# How do mutations change a nanobody against an Aquimarina repeat protein?

The target is a tetratricopeptide repeat protein from Aquimarina, or possibly one domain of it: MRNLFLLFSLTLLVSCKSDNSNNFLENHDHSKHINHKIRNKKAIEFYNKGVKLLKQQDLDSAKVYFYKSLKQEKNSIVLNELGTMALSKNNYQEALNYFNDGIKQEFEYWPSHINKSRTFILSSHFESAEQTLKSMLLKCESDYWKAYANLHLTYIYTNGILNCKKAKESANKAVFIKNDIELKNQYESIIKEKVKYCD

The starting nanobody (VHH) is: EVQLLESGGGLVQPGGSLRLSCAASGFYLLFGRMSWVRQAPGKGPEWVSAILVFFRWTDYADSVKGRFTISRDNSKNTLYLQMNSLRAEDTAVYYCAKEVHEGGKEREYRGQGTLVTVSS

Predicted complex (target, then binder):
Amino acid sequence: MRNLFLLFSLTLLVSCKSDNSNNFLENHDHSKHINHKIRNKKAIEFYNKGVKLLKQQDLDSAKVYFYKSLKQEKNSIVLNELGTMALSKNNYQEALNYFNDGIKQEFEYWPSHINKSRTFILSSHFESAEQTLKSMLLKCESDYWKAYANLHLTYIYTNGILNCKKAKESANKAVFIKNDIELKNQYESIIKEKVKYCD
Amino acid sequence: EVQLLESGGGLVQPGGSLRLSCAASGFYLLFGRMSWVRQAPGKGPEWVSAILVFFRWTDYADSVKGRFTISRDNSKNTLYLQMNSLRAEDTAVYYCAKEVHEGGKEREYRGQGTLVTVSS
């Protein structure tokens, strides 16, 4: 019954071997808005092995392969993977180190900026989270990433810094996120509930 | 205000399955670390599973690993716990919890809980 489909699955796996621009741990698929790639063939092979181990929740082995990947090619995608792994274990300073390295390696790899701000949010350093996103926004020309950064600022202004004027301003700048179906409900929920804060 | 509403508990035979739900309101799951905690009668609370909602990262207590699965549906702002191969030792009130780190202190917001009874 399924033997023919297994043969097609093997063919598809070979054809889907190209660069993976989206962070594996990231819940939302940003791949349509990421142009950055790992280019070195050996670095890609090590990265893919690391991702496979991460799917199995073998973080120690995954980390080894991500380091092997970085030895072949220093790359913000791999640094971002290491950062999200550290953040998943509440290793905030380690996560910040990886995200900062990713930003230094490729400033326009926006996922590293978002995840740096998330690290500050989760550790209740809301002013540092705000400054991270504002620095990103000075250079970002992507409507998608600008909206996503402003969605995070709206959370910061309604849950940490508590500034109604800034919350309304950032919410208005996040409107483009409604073009992403999965994030639309998240955006509208935040706006609806945060109006209570301002009133 | 933060509200967590657990449901899906009940009476089930050993080896059976249940799916618990946690409907969240007053905050958005995207920015949180969420967990399931259980408390058996006369015992202290026991951590069961956790998820960092804006990532796919999940973690489990050894006692439930391979049997329980934590997941979420962001469009419904809802957290789930799929419990398979249930044992008498799994009998407890199950709470979903939002973990918050404020001013160097850890806080936990949890709902009223849902009772799971595993019994012949």
């Amino acid at each position: 019954m399924r033997n023919l489909f297994l043969l097609f699955s093997l063919t598809l796996l070979v054809s889907c071997k190209s660069d993976n621009s989206n962070n594996f741990l990231e819940n939302h698929d940003h791949s349509k808005h990421i142009n950055h790639k790992i280019r070195n063939k050996k670095a890609i092979e090590f990265y893919n092995k690391g991702v496979k181990l991460l799917k199995q929740q073998d973080l120690d082995s995954a980390k080894v392969y991500f380091y092997k990947s970085l030895k072949q090619e220093k790359n913000s995608i791999v640094l971002n993977e290491l950062g999200t792994m550290a953040l998943s274990k509440n290793n905030y300073q380690e996560a910040l180190n990886y995200f900062n390295d990713g930003i230094k390696q490729e400033f326009e790899y926006w996922p590293s900026h978002i995840n740096k701000s998330r690290t500050f949010i989760l550790s209740s350093h809301f002013e540092s989270a705000e400054q991270t996103l504002k620095s990103m926004l000075l250079k970002c020309e992507s409507d998608y990433w600008k909206a996503y950064a402003n969605l995070h600022l709206t959370y910061i202004y309604t849950n940490g810094i508590l500034n109604c004027k800034k919350a309304k301003e950032s919410a208005n700048k996040a409107v483009f996120i409604k073009n992403d179906i999965e994030l639309k409900n998240q955006y509208e929920s935040i706006i609806k509930e945060k109006v209570k804060y301002c009133d | 205000e933060v509200q967590l509403l657990e449901s899906g508990g009940g009476l089930v035979q050993p080896g059976g399955s249940l799916r618990l739900s946690c409907a969240a309101s007053g905050f958005y799951l995207l920015f949180g670390r969420m967990s399931w905690v259980r408390q058996a009668p006369g015992k202290g609370p026991e951590w069961v599973s956790a998820i960092l909602v804006f990532f796919r990262w999940t973690d489990y207590a050894d006692s439930v690993k391979g049997r329980f699965t934590i997941s979420r549906d962001n469009s419904k702002n809802t957290l789930y716990l799929q419990m398979n191969s249930l044992r008498a030792e799994d009998t407890a009130v199950y709470y979903c919890a939002k973990e918050v780190h404020e001013g160097g202190k850890e806080r936990e917001y949890r709902g009223q809980g849902t009772l799971v009874t595993v019994s012949s």

The site combines target helices bearing Leu87, Leu122, Tyr155 and Gln186 with loops, including Phe24 to Asn27. Numbering is sequential along each chain rather than by an antibody scheme. All structures and binding outcomes here come from computation, not measurement.

Each candidate mutates the reference, the best nanobody so far, and replaces it only by outranking it.

## 1. What does Leu52Phe + Arg56His do?

In the binder's CDR2, Leu52 rests on target Leu87 and Leu122, while Arg56 hydrogen-bonds to the target backbone at Phe24 and Leu25. The modelled interaction gets much weaker. No reliable pose emerges, and neither mutation can be blamed individually.

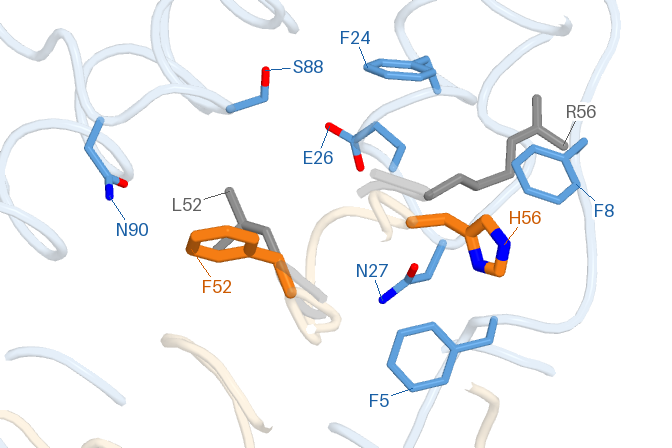
Leu52Phe + Arg56His near target Phe24, Asn27 and Ser88, with old side chains gray, new ones orange and target residues blue. Each close-up shows one of several predicted models, with close polar atoms joined by dashes; the text follows the consensus of the predictions, so the two can differ.

## 2. How does Phe31Ala fare?

Phe31, in CDR1, lies against target His152 and Tyr155. Alanine is predicted to weaken binding greatly and leaves the pose uncertain. A methyl group probably cannot replace the ring's broad contact with these aromatic neighbors.

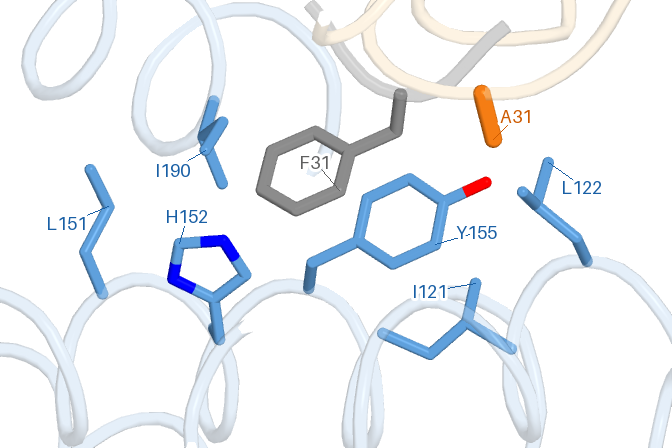
Phe31Ala beside target Ile121, His152 and Tyr155.

## 3. What follows from Phe54Met + Arg56Tyr?

Binder Phe54 touches target Arg118 and Leu122 and shares a backbone hydrogen bond with Asn27, in the target loop that binder Arg56 also holds. The predicted effect is strongly negative. There is no dependable pose, but altering two anchors on one loop may be costly.

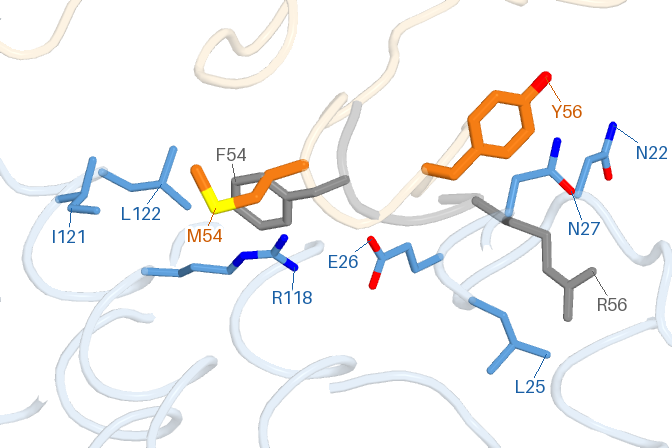
Phe54Met + Arg56Tyr near target Leu25, Asn27 and Arg118.

## 4. What about Tyr28Asn + Phe54Trp + Phe55Val?

Binder Tyr28 covers target Gln186, Ser189 and Ile190. Next to Phe54, binder Phe55 nestles among target Leu25, Thr84, Leu87 and Asn115. The combination is expected to reduce affinity sharply. With three aromatic residues changed and the placement unclear, the cause stays open.

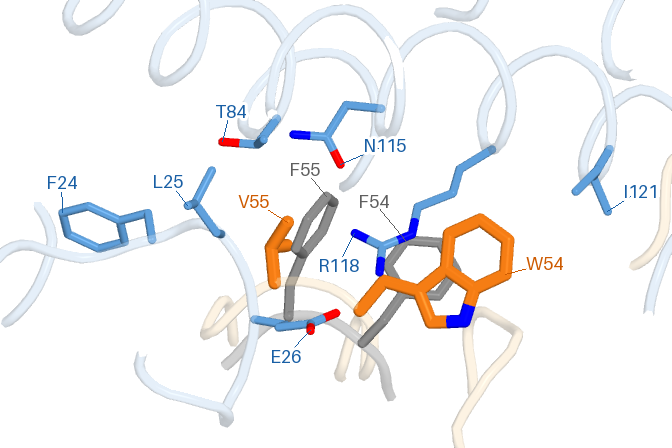
Phe54Trp + Phe55Val near target Leu25, Thr84 and Arg118.

## 5. What is the effect of Leu30Val?

Binder Leu30 contacts target Gln186. With valine, the modelled interaction gets weaker and the pose becomes doubtful. The shorter, beta-branched side chain may reach the helix less well.

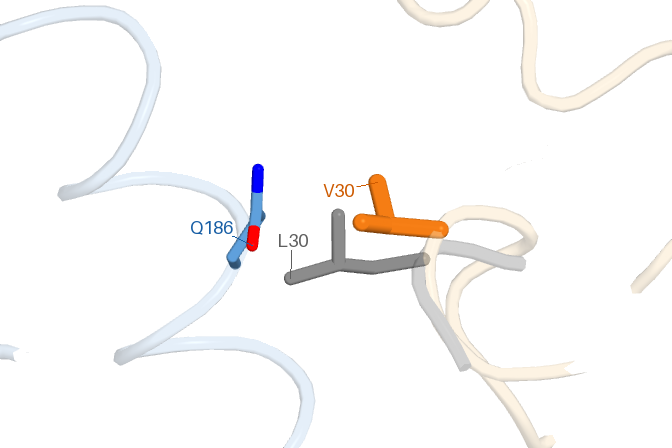
Leu30Val beside target Gln186.

## 6. How does Phe54Tyr compare?

This adds a hydroxyl to the binder ring lying against target Arg118 and Leu122. The predicted effect is negative. Tyrosine keeps its contacts with target Asn27 and Arg118 but trades Leu122 for His152, suggesting that accommodating the polar tip costs hydrophobic packing.

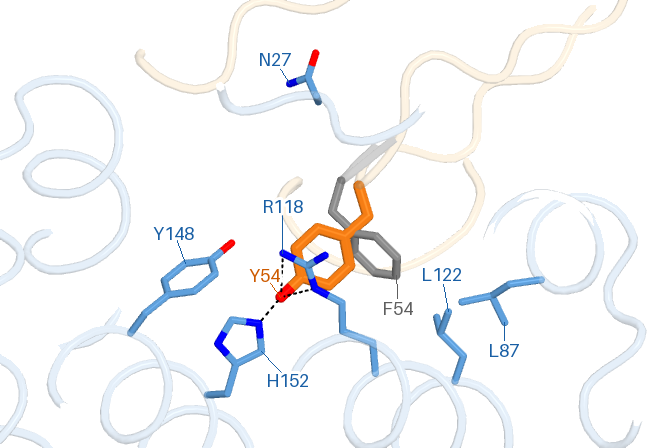
Phe54Tyr among target Arg118, Leu122 and His152.

## 7. What happens with Leu30Asn + Phe54Tyr + Phe55Ser?

Three nonpolar binder residues, whose target partners include Gln186, Leu122 and Leu87 respectively, become more polar. This is predicted to weaken binding greatly, with no settled pose. Phe54Tyr alone costs less, so one or both of its companions probably add to the loss.

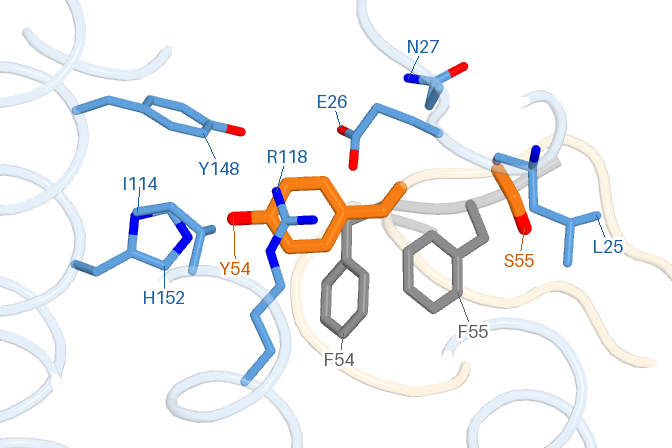
Phe54Tyr + Phe55Ser, overlaid on the reference pose, near target Leu25, Arg118 and His152.

## 8. What does Phe27Leu + Leu30Ile + Glu102Asp change?

Binder Phe27 grazes target Glu193, binder Leu30 meets Gln186, and binder Glu102 brushes Ser124. These conservative swaps are expected to reduce affinity. The pose is unresolved; beta branching at position 30 could contribute, as with valine, but is not isolated here.

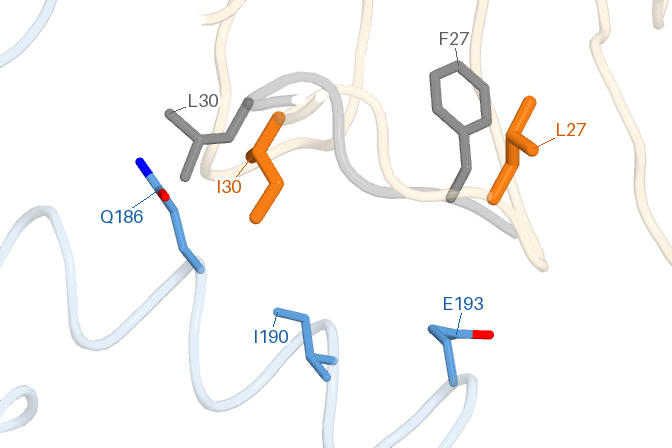
Phe27Leu + Leu30Ile near target Gln186, Ile190 and Glu193.

## 9. How does Phe54Lys fare?

A flexible, charged chain replaces the binder ring that contacts target Arg118 and Leu122. The modelled interaction gets far weaker. No trustworthy pose results, but lost ring packing and repulsion from target Arg118 are plausible reasons.

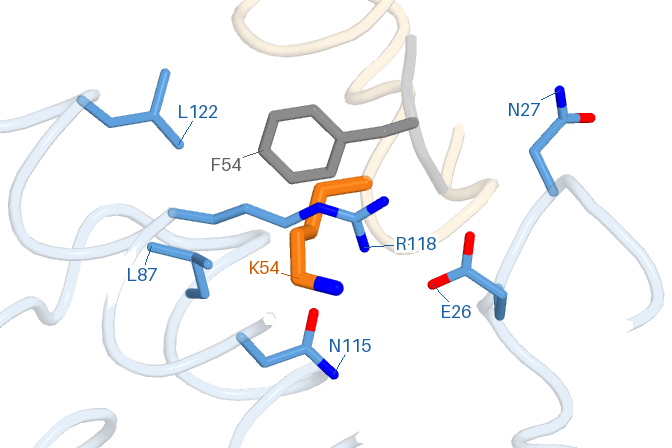
Phe54Lys, overlaid on the reference pose, beside target Arg118 and Leu122.

## 10. What about Phe54Gln + Trp57Glu + His101Lys?

Besides the Phe54 ring, this replaces binder Trp57, which leans on target Ser88 and Lys89, and CDR3's His101, which touches target Ser123 and hydrogen-bonds through its backbone to Ser124. The predicted effect is strongly negative. The new contacts are uncertain, though three flexible polar chains probably pack less well than three rings.

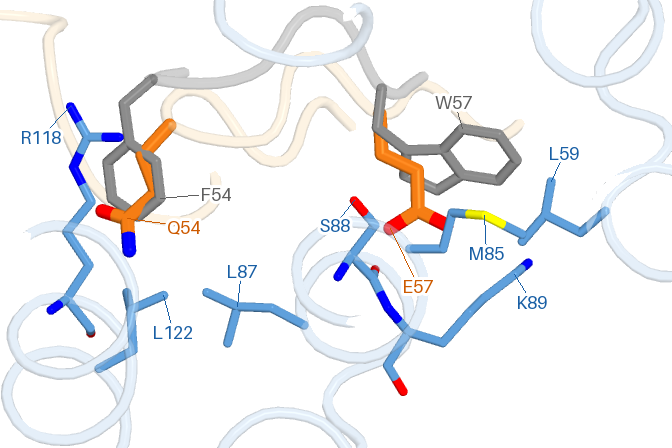
Phe54Gln + Trp57Glu, overlaid on the reference pose, near target Ser88, Lys89 and Arg118.

## 11. What comes of Tyr28Asn + Phe31Trp + His101Lys?

The original binder residues meet target Ile190, Tyr155 and Ser123 respectively, among others. Replacing them is expected to reduce affinity greatly. Without a reliable pose, contacts cannot explain the drop.

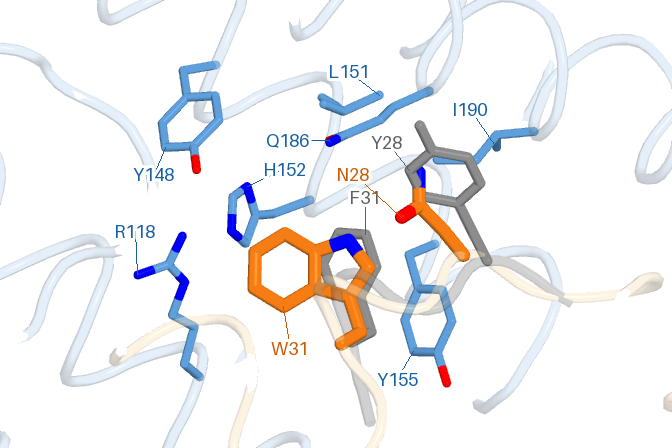
Tyr28Asn + Phe31Trp, overlaid on the reference pose, near target His152, Tyr155 and Ile190.

## 12. How does Tyr28Phe + Phe55Tyr + His101Tyr compare?

These binder positions, facing target Gln186, Asn115 and Ser123 respectively, all stay aromatic. The modelled interaction gets much weaker, with no clear placement. The cause is unknown, but keeping rings is evidently no guarantee.

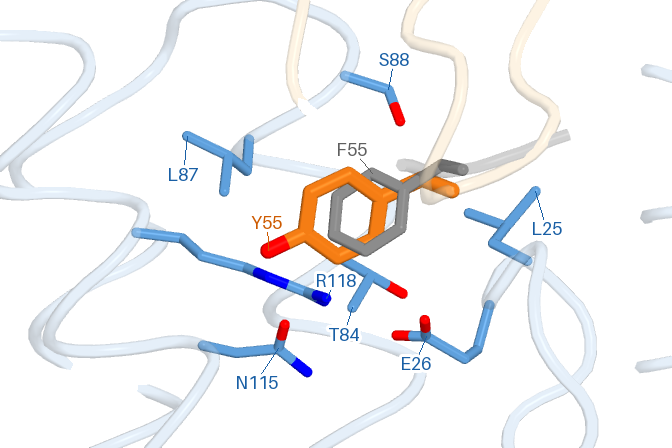
Phe55Tyr, overlaid on the reference pose, among target Leu25, Thr84 and Asn115.

## 13. What is the effect of Leu30Phe?

An aromatic ring replaces the binder leucine that touches target Gln186. This is predicted to strengthen binding, and the candidate becomes the reference. Phe30 keeps that contact and also reaches target Tyr148, so the larger side chain probably fills space that leucine leaves open.

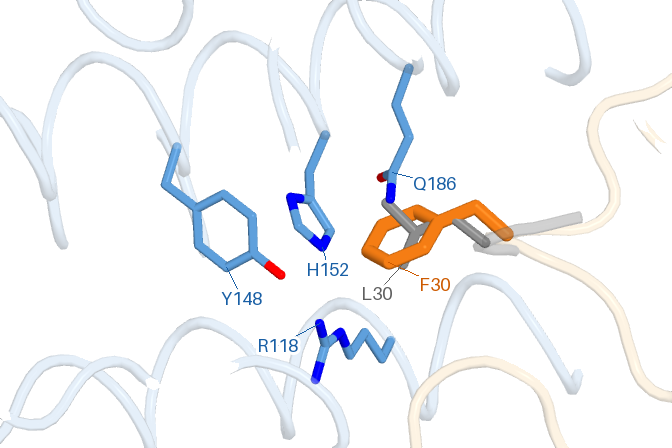
Leu30Phe near target Tyr148, His152 and Gln186.

## 14. What follows from Gly26Asn + Arg33Ser + Phe54Trp?

Binder Gly26 skims target Asn159 and Lys194. Binder Arg33 hydrogen-bonds to target Asn90 and the backbone of Leu87 and Ser88, while binder Phe54 rests on Arg118 and Leu122. The predicted effect is negative.

Binder Asn26 only grazes target Glu193, Ser33 has no lasting partner, and Trp54 adds target Ile121. The pose shifts, rearranging other contacts and separating binder Leu52 from target Leu87. Losing the arginine's hydrogen bonds is a plausible cause, though it is not tested alone.

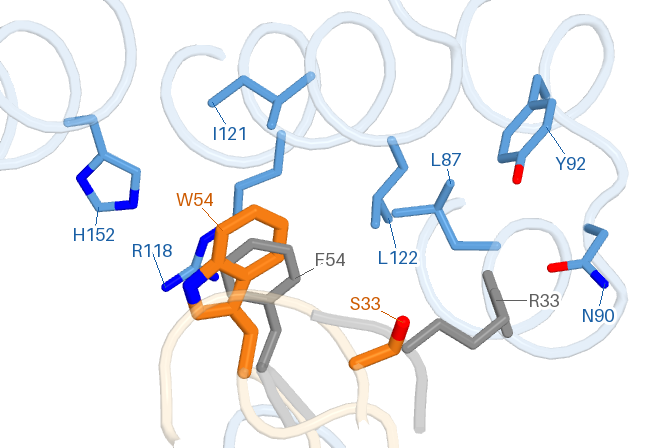
Arg33Ser + Phe54Trp near target Asn90, Arg118 and Ile121.

## 15. What does Val53Gly + Phe55Ser do?

Binder Val53 lightly touches target Asn27, and binder Phe55 sits among target Leu25, Thr84, Leu87 and Asn115. The modelled interaction gets stronger, and both mutations join Leu30Phe in the reference.

Ser55 exchanges the ring's packing for a hydrogen bond to the target Leu25 backbone, while Gly53 still only brushes Asn27. Binder Phe31 gains target Ile121 and binder Phe54 gains Leu87, although binder Trp57 loses Lys89. Smaller residues may let CDR2 settle more comfortably, but the credit cannot be divided.

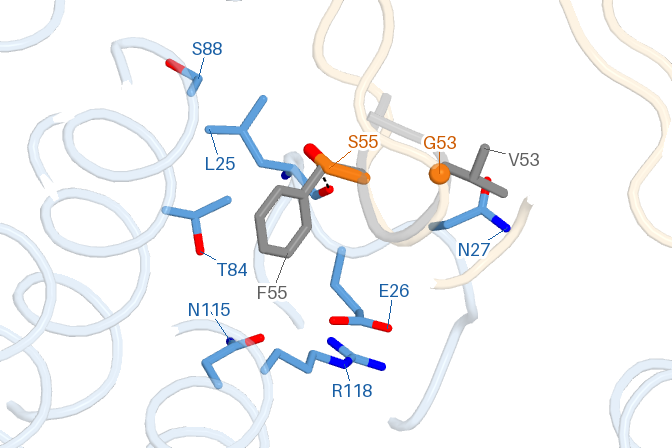
Val53Gly + Phe55Ser near target Leu25, Asn27 and Asn115.

## 16. What happens with Gly32Ala + Ser55Tyr + His101Phe?

Binder Gly32 just reaches target Leu122, Ser55 bonds to the target Leu25 backbone, and His101 lies against target Tyr92 and Ser123. The set is expected to enhance affinity, and all three mutations are carried forward.

Tyr55 recovers the packing that phenylalanine had and adds a hydrogen bond to target Asn115. Phe101 keeps histidine's contacts, and Ala32 makes no steady ones. Tyr55 offers the most visible explanation, yet it also appears in candidate 12, so any benefit may depend on its surroundings.

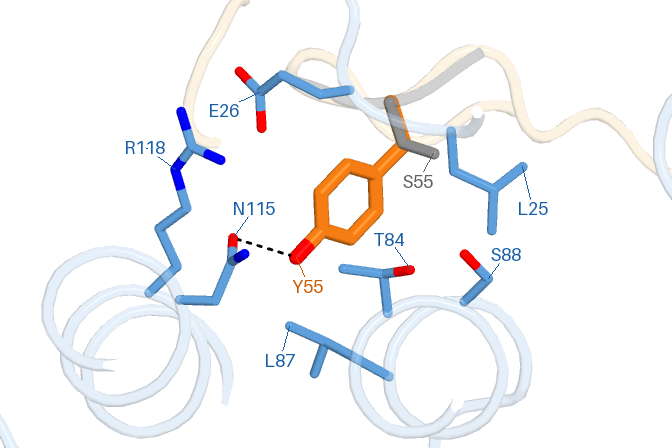
Ser55Tyr among target Leu25, Thr84, Leu87 and Asn115.

## 17. How does Arg33Gln + Arg56Ile + Phe101Thr fare?

Binder Arg33 hydrogen-bonds to target Ser88 and Asn90, and Arg56 to the target backbone from Phe24 to Glu26. Binder Phe101 covers target Tyr92 and Ser123. The mutations are predicted to weaken binding severely, leaving no dependable pose. Removing two hydrogen-bonding arginines and a ring probably strips away too much at once.

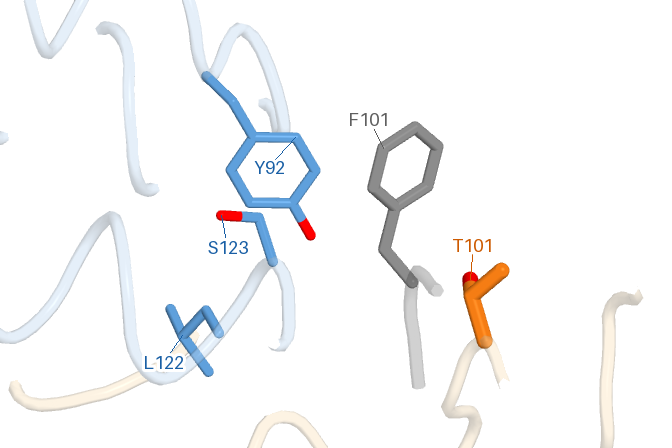
Phe101Thr, overlaid on the reference pose, beside target Tyr92, Leu122 and Ser123.

## 18. What about Phe30Thr + Leu52Phe + Tyr55Leu?

In this reference, binder Phe30 touches target Gln186, Leu52 touches target Leu122, and Tyr55 fills the pocket by target Asn115. The modelled interaction gets weaker. Thr30 keeps its partner and Phe52 adds target Leu87 and Ser88, but Leu55 retains only target Leu25 and Thr84. The packing and hydrogen bond lost at position 55 may outweigh the gains.

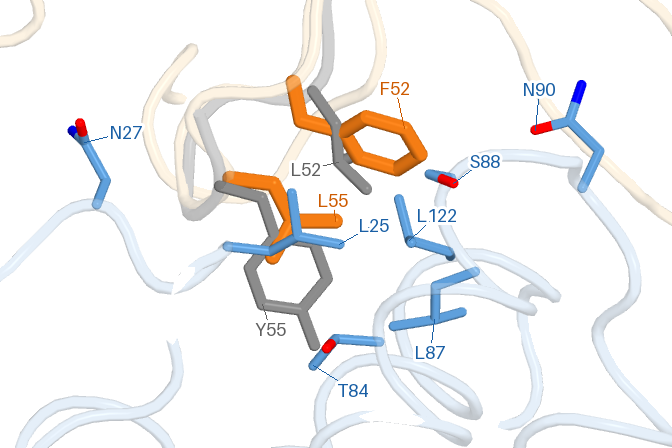
Leu52Phe + Tyr55Leu near target Leu25, Thr84, Leu87 and Ser88.

## Which design ranks highest?

Candidate 16 does, with predicted binding far stronger than at the start. It carries Leu30Phe + Gly32Ala + Val53Gly + Phe55Tyr + His101Phe.

Its sequence is: EVQLLESGGGLVQPGGSLRLSCAASGFYLFFARMSWVRQAPGKGPEWVSAILGFYRWTDYADSVKGRFTISRDNSKNTLYLQMNSLRAEDTAVYYCAKEVFEGGKEREYRGQGTLVTVSS

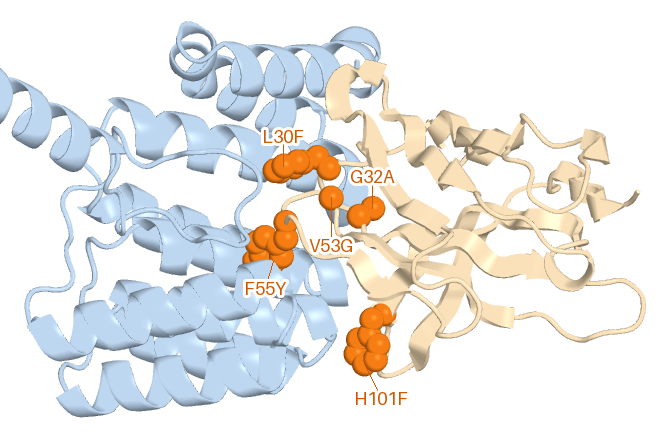
The final complex, with the target pale blue, the binder pale orange and side chains that differ from the start as orange spheres.

## What does this target want from a binder?

The predictions favor aromatic side chains against the helices. Single mutations support phenylalanine at three binder positions: 30 against target Gln186, 31 against target His152 and Tyr155, and 54 against target Arg118 and Leu122.

Evidence elsewhere comes from combinations. It favors binder Tyr28 by target Ile190, binder Phe101 by target Tyr92, and binder Trp57 by target Ser88. With glycine at 53, binder Tyr55 supplies both packing and a hydrogen bond to target Asn115, although serine also serves in an improved design. Arginines at binder positions 33 and 56 appear to anchor target Asn90 and the Phe24 to Glu26 backbone, respectively.

The predictions disfavor alanine at binder position 31, valine at 30, and tyrosine or especially lysine at 54. They also argue against combinations that remove either anchoring arginine.